# Side-chain swaps in a minibinder against a Nocardia AFG1/ZapE family ATPase

Target sequence: MGARSLRAIATDGGRLVIDFFALCGVPTSAADYVALAQRFQRWEIRDVPPLSEVPPDWAMRFVNVVDVLYDADRELSLVASSALGELLRGVPGVPDISRLASRLCELSQSSPEITR

Starting binder: GPPTAEVEQDGDDVIVRKIGPDGEVLVEFRPRAPLENVRAEARPNYLTVYIRKPRRPDRYLKLNLFLKGDLPTDDAYRFQ

A model of the two together, with the target as the first chain:
């Protein structure tokens, strides 16, 4: 497990609550997020700013978090610091935040029903 | 009235919206997934989007998008 000093708001019963800056504004790697995803099945990331307003490497770390959580079948809750519409808009030079959904488009070959 | 969710195709894009009671767009999200793989549910405080995983037909990415009305508004928070 690589990340040992992340400052979480709460950790309880497989749930991780953490501020965006505490998660993506520190030197971390995708391996750190993989290790965290093994411990926590439900993630809430708070105070998420518009990604156009953060350094590109912070935005890239956020994309890595989403990609890791998608691969690990984890539930993700995002609490925006401002209007959510601005949060998810793509950033030039940084992969689109909806890249996870793009991978689904490239790989999906059917239209099965979703379960609630 | 309660908020609603819309999922529609716009050219090559799929668009998910949370629509407020006055018809205003509260949230807009553009997943890159086929329309048939995207569902959304509007709740009073958030929007849930389900995106079907291509290799696991009964599995979904579940994404909850919150409108945080009680977040601190602090001008010093703005990133420079």
């Amino acid at each position: 497990m690589g990340a040992r000093s992340l400052r979480a708001i709460a950790t309880d019963g497989g749930r991780l609550v953490i501020d965006f800056f505490a998660l993506c504004g520190v030197p971390t790697s995708a391996a750190d997020y993989v290790a965290l995803a093994q411990r926590f099945q439900r993630w809430e990331i708070r105070d998420v700013p518009p990604l156009s307003e953060v350094p590109p490497d912070w935005a890239m770390r956020f994309v890595n978090v989403v990609d890791v959580l998608y691969d690990a079948d984890r539930e993700l809750s995002l609490v925006a610091s401002s209007a959510l519409g601005e949060l998810l808009r793509g950033v030039p030079g940084v992969p689109d935040i909806s890249r996870l959904a793009s991978r689904l488009c490239e790989l999906s070959q059917s239209s099965p029903e979703i379960t609630r | 009235g309660p908020p609603t969710a819309e999922v529609e195709q716009d050219g090559d894009d799929v668009i998910v919206r949370k629509i407020g009671p006055d018809g205003e767009v509260l949230v807009e999200f553009r997943p890159r997934a086929p329309l048939e793989n995207v569902r959304a549910e509007a709740r009073p405080n958030y929007l849930t989007v389900y995106i079907r995983k291509p290799r696991r037909p009964d599995r979904y990415l579940k994404l909850n998008l919150f409108l945080k009305g009680d977040l601190p508004t602090d001008d010093a928070y703005r990133f420079q």

All structures and binding effects here are computed rather than measured, and may be mistaken.

## 1. L67→P + K68→A

Predicted affinity increases sharply with this pair of loop swaps, and the variant becomes the parent. Binder L67 rested on target L84, which the proline only grazes. Next door, K68 made little contact, whereas the alanine settles against target S81 and S82. The pose shifts, and binder K53 gains a hydrogen bond to the backbone of target D71. Proline may stiffen the loop in a useful shape, though neither swap is tested alone.

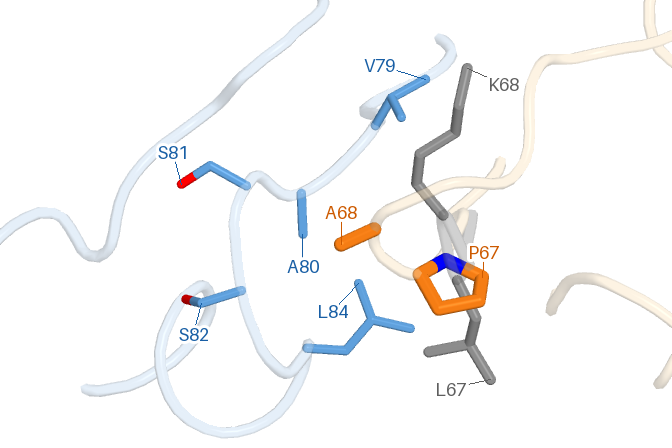
L67→P + K68→A near target V79, A80, S81, S82 and L84, with old side chains gray, new ones orange and target residues blue. The close-ups each come from a single predicted structure, whose polar contacts are dashed; only those that persist from model to model count as bonds in the text.

## 2. R32→M + K62→N

These swaps are expected to reduce affinity severely, and no reliable complex emerges. Methionine removes a like-charge encounter between binder R32 and target R99, which looks helpful on paper. Asparagine, however, cannot keep the salt bridge from binder K62 to target E75, and it favors strand geometry less, just where the backbone pairs with target R74 and L76.

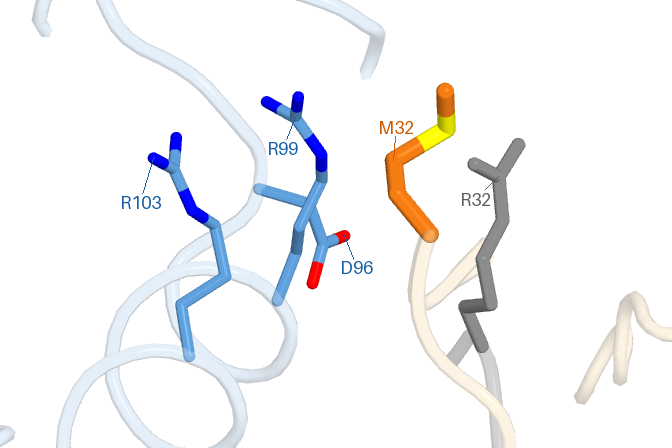
R32→M beside target D96, R99 and R103.

## 3. L63→F + F66→L

Exchanging these hydrophobic residues is predicted to be very damaging, leaving the binding mode uncertain. Both sit on the binder strand that pairs with the target: L63 lies against target L76 and L78, while F66 covers target S77 and V79. A ring may crowd the first site, and leucine may cover too little of the second.

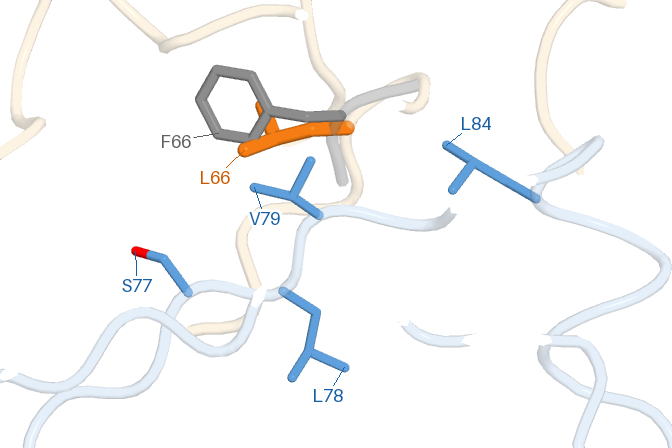
F66→L with target S77, L78, V79 and L84.

## 4. R30→M + R56→Q

Predicted affinity falls steeply, and the binder has no dependable placement. Binder R30 hydrogen-bonds to target S98 through its backbone, which methionine could also do, and loop residue R56 has no lasting contact. The contacts do not explain the loss.

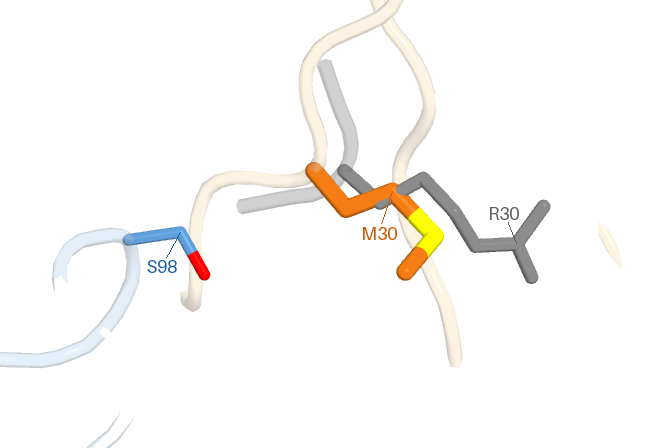
R30→M near target S98, with the variant laid onto the parent's pose.

## 5. R30→F + P72→A

This variant is expected to bind far more weakly, with no convincing pose. Binder P72 nestles against target E44 and V79, so alanine would offer less surface and a looser loop. Binder R30 again gives up its charge, but its share of the damage is unknown.

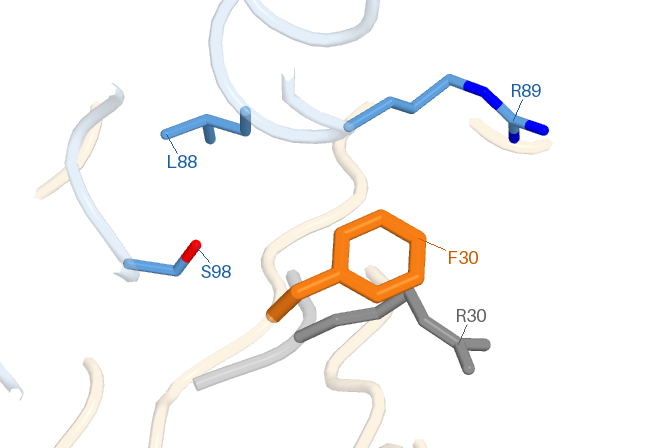
R30→F near target L88, R89 and S98.

## 6. K53→M + R55→K

The pair is predicted to be highly damaging, and the docking becomes unreliable. In the parent, K53 lies along target Y70 and D71, hydrogen-bonds to their backbones and forms a salt bridge with target D73. Methionine has a similar reach but lacks the charged tip. That seems the likelier cause, since binder R55 has no steady contact and lysine preserves its charge.

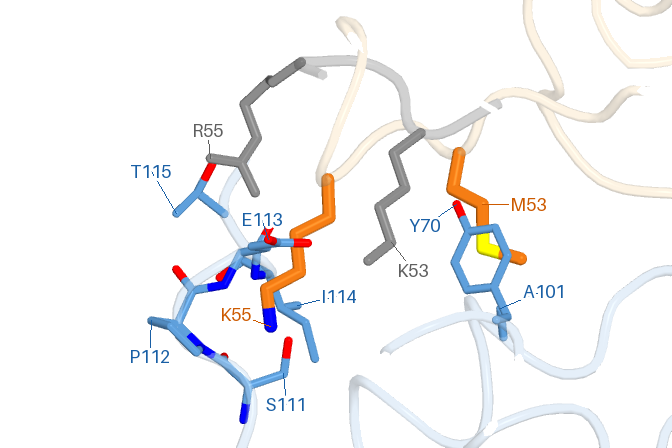
K53→M + R55→K laid onto the parent's pose, with target Y70, A101 and S111 through T115.

## 7. F29→Y + P54→G

Predicted affinity decreases greatly, without a trustworthy complex to inspect. Binder F29 contacts target L88 and S98, where an added hydroxyl could be costly to bury. Binder P54 only brushes target Y70, but glycine could loosen the loop that presents its neighbor K53.

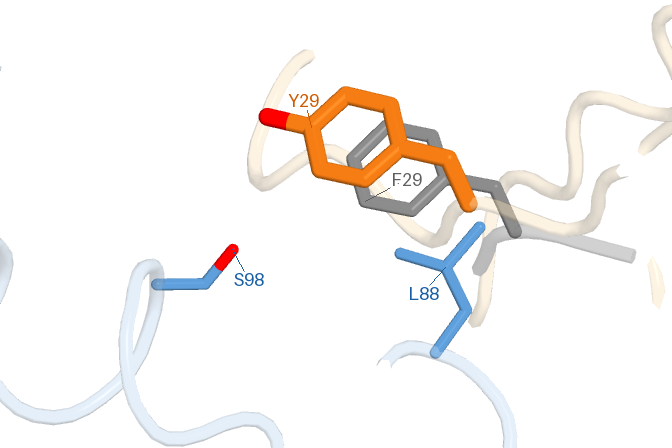
F29→Y beside target L88 and S98.

## 8. P31→R + L61→I

These swaps are expected to reduce affinity drastically, leaving the pose unresolved. Binder P31 hardly reaches target S98, while binder L61 fits against L69 and Y70 on a target helix. Isoleucine branches closer to the backbone and may fit poorly there; alternatively, the new arginine may be repelled by nearby target R99.

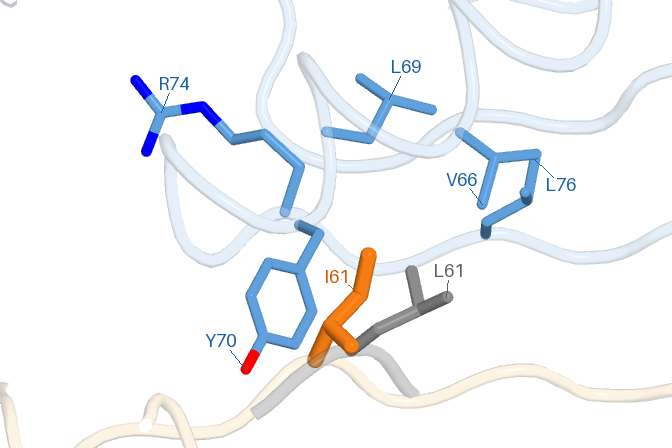
L61→I among target V66, L69, Y70, R74 and L76.

## 9. P31→L + A76→F

Predicted affinity increases, and both swaps are carried forward. Binder L31 skims target S102 as well as S98. On the binder's helix, F76 lightly touches target S77, in addition to the E75 that alanine grazed, while binder Y77 loses its packing on target E44. These marginal changes hardly explain the gain. Leucine may help by restoring the backbone NH that proline lacks within a strand.

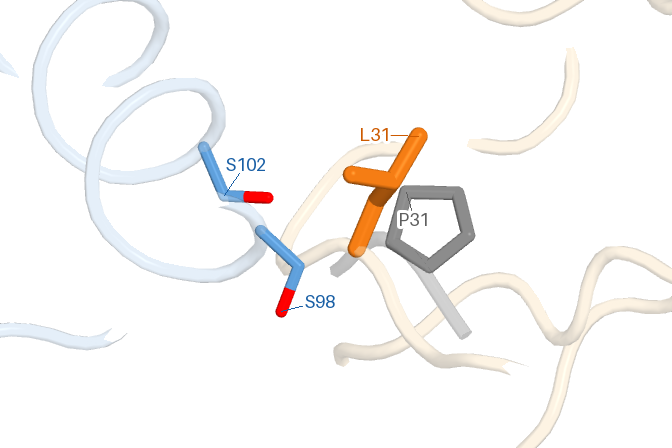
P31→L near target S98 and S102.

## 10. Y46→A + D70→V

This combination is expected to enhance affinity and becomes the new parent. Binder position 46 has no steady target contact before or after, and position 70 remains at the fringe of target V79. Elsewhere, binder Y77 gains packing on target E75 and a hydrogen bond to target S77. The benefit may be indirect, through how the binder's helix settles.

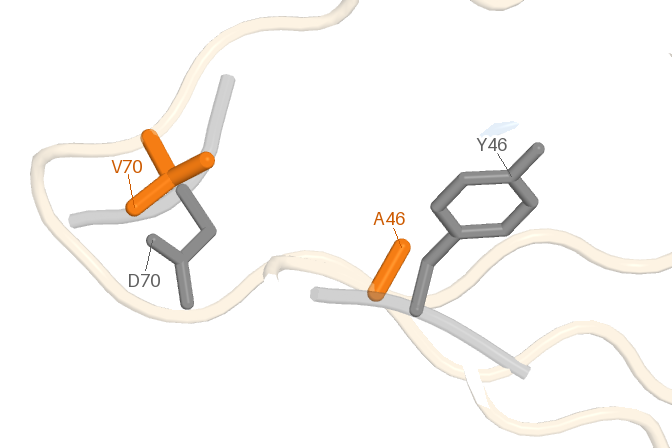
Y46→A + D70→V, with no target residue close enough to be drawn.

## 11. F29→M + I51→Y

Here predicted affinity drops heavily. Binder position 29 still contacts target L88, and position 51 still contacts target Y70, but the pose moves. Binder R56 gains a salt bridge to target D73, while binder L61 leaves target L69 and the backbone of binder Y60 loses its hydrogen bond to target D73. The bulkier tyrosine or the more flexible methionine may unsettle the fit.

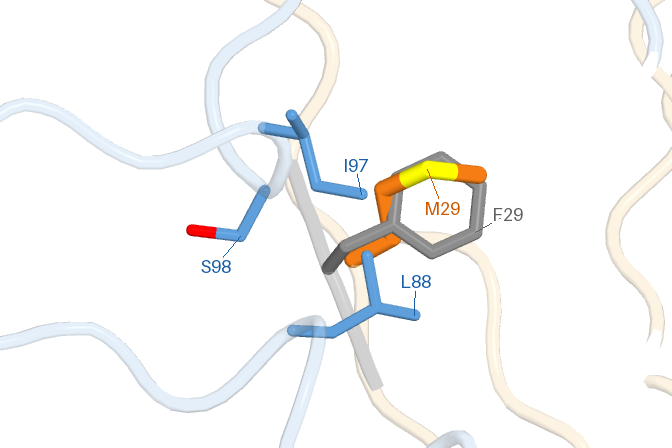
F29→M with target L88, I97 and S98, the old binder laid onto the new pose.

## 12. L61→M + L63→K

The variant is predicted to bind much less well and finds no credible pose. Both binder leucines occupy hydrophobic sites, L61 against target L69 and Y70, and L63 against target L76 and L78. Lysine would bring a charge between those last two leucines, probably a harsher change than the methionine.

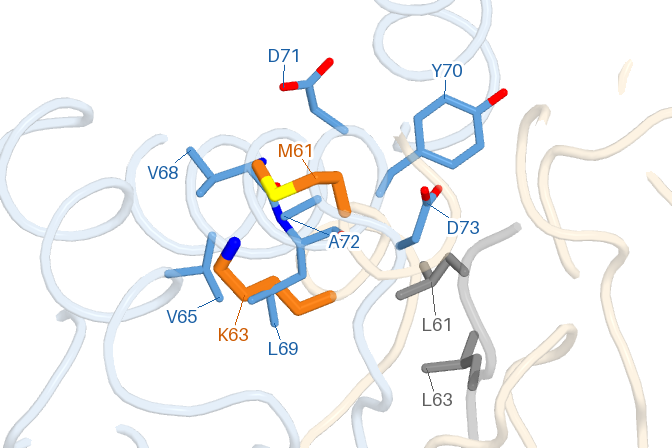
L61→M + L63→K laid onto the parent's pose, with target V65 and V68 through D73.

## 13. R52→H + L61→H

The two histidines are expected to reduce affinity substantially. Binder position 52 stays only faintly in touch with target Y70. Binder H61 keeps its contact with that tyrosine and hydrogen-bonds to the backbone of target R74, but loses target L69. As the pose shifts, binder R59 and Y60 give up contacts with target D73. The new polar bond appears to be a poor substitute for leucine's fit.

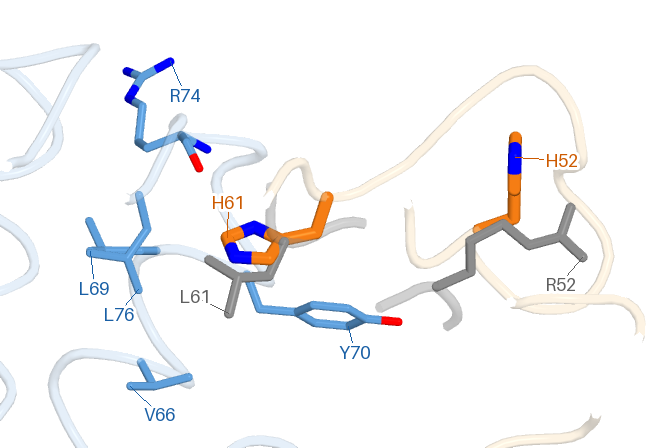
R52→H + L61→H near target V66, L69, Y70, R74 and L76.

## 14. R56→N + A68→K

These swaps are predicted to be tolerated, with affinity about unchanged, so the parent stays. Binder position 56 remains without steady contact, and the restored K68 lies against target S81 and S82 as alanine did. Binder K53 loses its contacts with target D71 at no evident net cost. Lysine's easy return hints that P67 mattered more in the first variant.

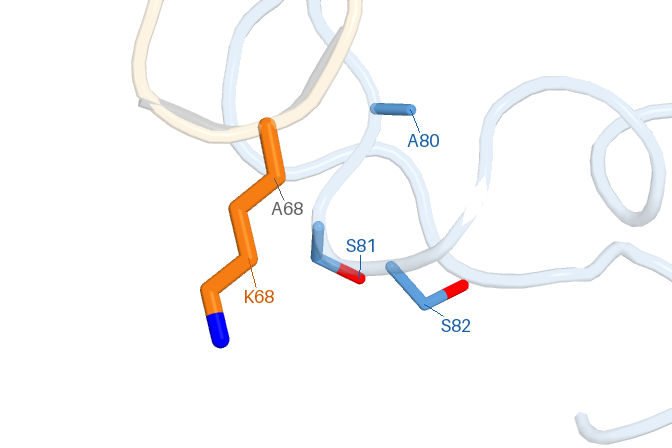
A68→K beside target A80, S81 and S82.

## 15. R59→L + Y77→F

Predicted affinity decreases markedly. Binder L59 still touches target D73 but cannot form arginine's salt bridge. Binder Y77 had hydrogen-bonded to target E44 and S77 while leaning on target R15, R42 and E75; phenylalanine, lacking the hydroxyl, barely engages this polar patch. Either loss could matter, and new backbone bonds from binder A68 to target A80 and S82 do not compensate.

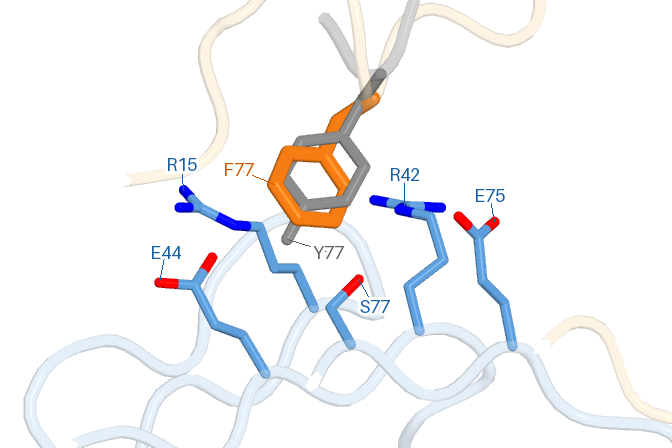
Y77→F with target R15, R42, E44, E75 and S77.

## 16. L63→W + F66→K

This pair is predicted to be strongly damaging. Binder W63 keeps target L76 and reaches target V66 and L100, but loses target L78. Binder K66 retains the backbone pairing with target L78 and A80 and still touches target V79, yet no longer covers target S77. The pose shifts and binder K53 parts from target D71. Backbone pairing alone seems insufficient when the side chains fit differently.

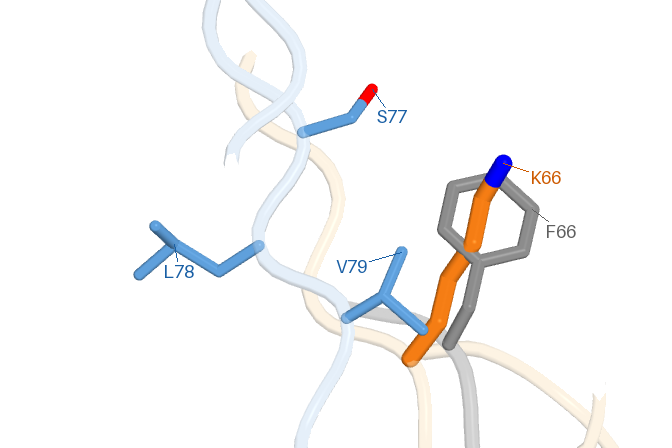
F66→K over target S77, L78 and V79.

## 17. R32→W + L61→N

A large loss of affinity is expected, and the complex cannot be placed with confidence. Binder R32 rests on target S98 and hydrogen-bonds to it through the backbone, a fit that tryptophan might crowd. Asparagine at binder position 61 sets a polar amide against target L69 and Y70, probably sacrificing leucine's hydrophobic packing.

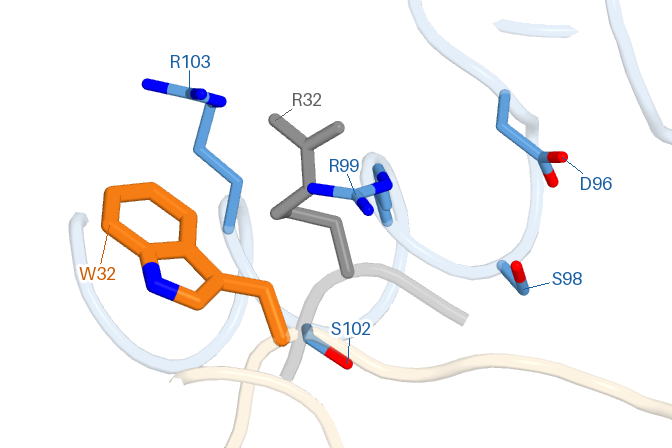
R32→W near target D96, S98, R99, S102 and R103.

## What this target wants from a binder

The best design is variant 10, carrying P31→L + Y46→A + L67→P + K68→A + D70→V + A76→F. Its modelled interface is confident, and its predicted affinity is far above that of the starting binder.

Final binder: GPPTAEVEQDGDDVIVRKIGPDGEVLVEFRLRAPLENVRAEARPNALTVYIRKPRRPDRYLKLNLFPAGVLPTDDFYRFQ

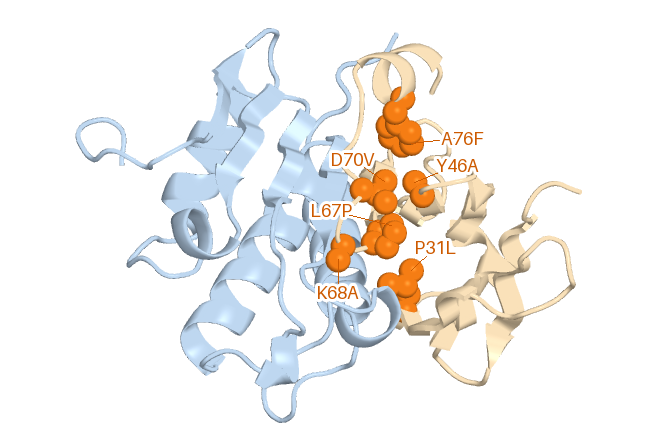
The final complex, with the target pale blue, the binder pale orange and side chains that differ from the start as orange spheres.

The predictions favor a binder strand, residues 62 to 66, whose backbone pairs with the target from R74 to A80. Around it they favor closely fitted hydrophobic side chains: binder L61 on target L69 and Y70, L63 on target L76 and L78, and F66 over target S77 and V79. Binder V27, F29 and L65 together cover target L84 and L88, while binder L71 and P72 rest on target V79.

The polar sites appear to want specific partners: positive charges at binder 53 and 59 for target D73, an amide at 64 for target E75 and S77, and a tyrosine hydroxyl at 77 for target E44 and S77.

Because the swaps come in pairs, individual roles remain inferences. The predicted gains come from peripheral positions and leave the central side chains intact. The models argue against reshaping or adding polarity to binder 61, 63 and 66, stripping the charges that face target D73, or loosening the loops at binder P54 and P72.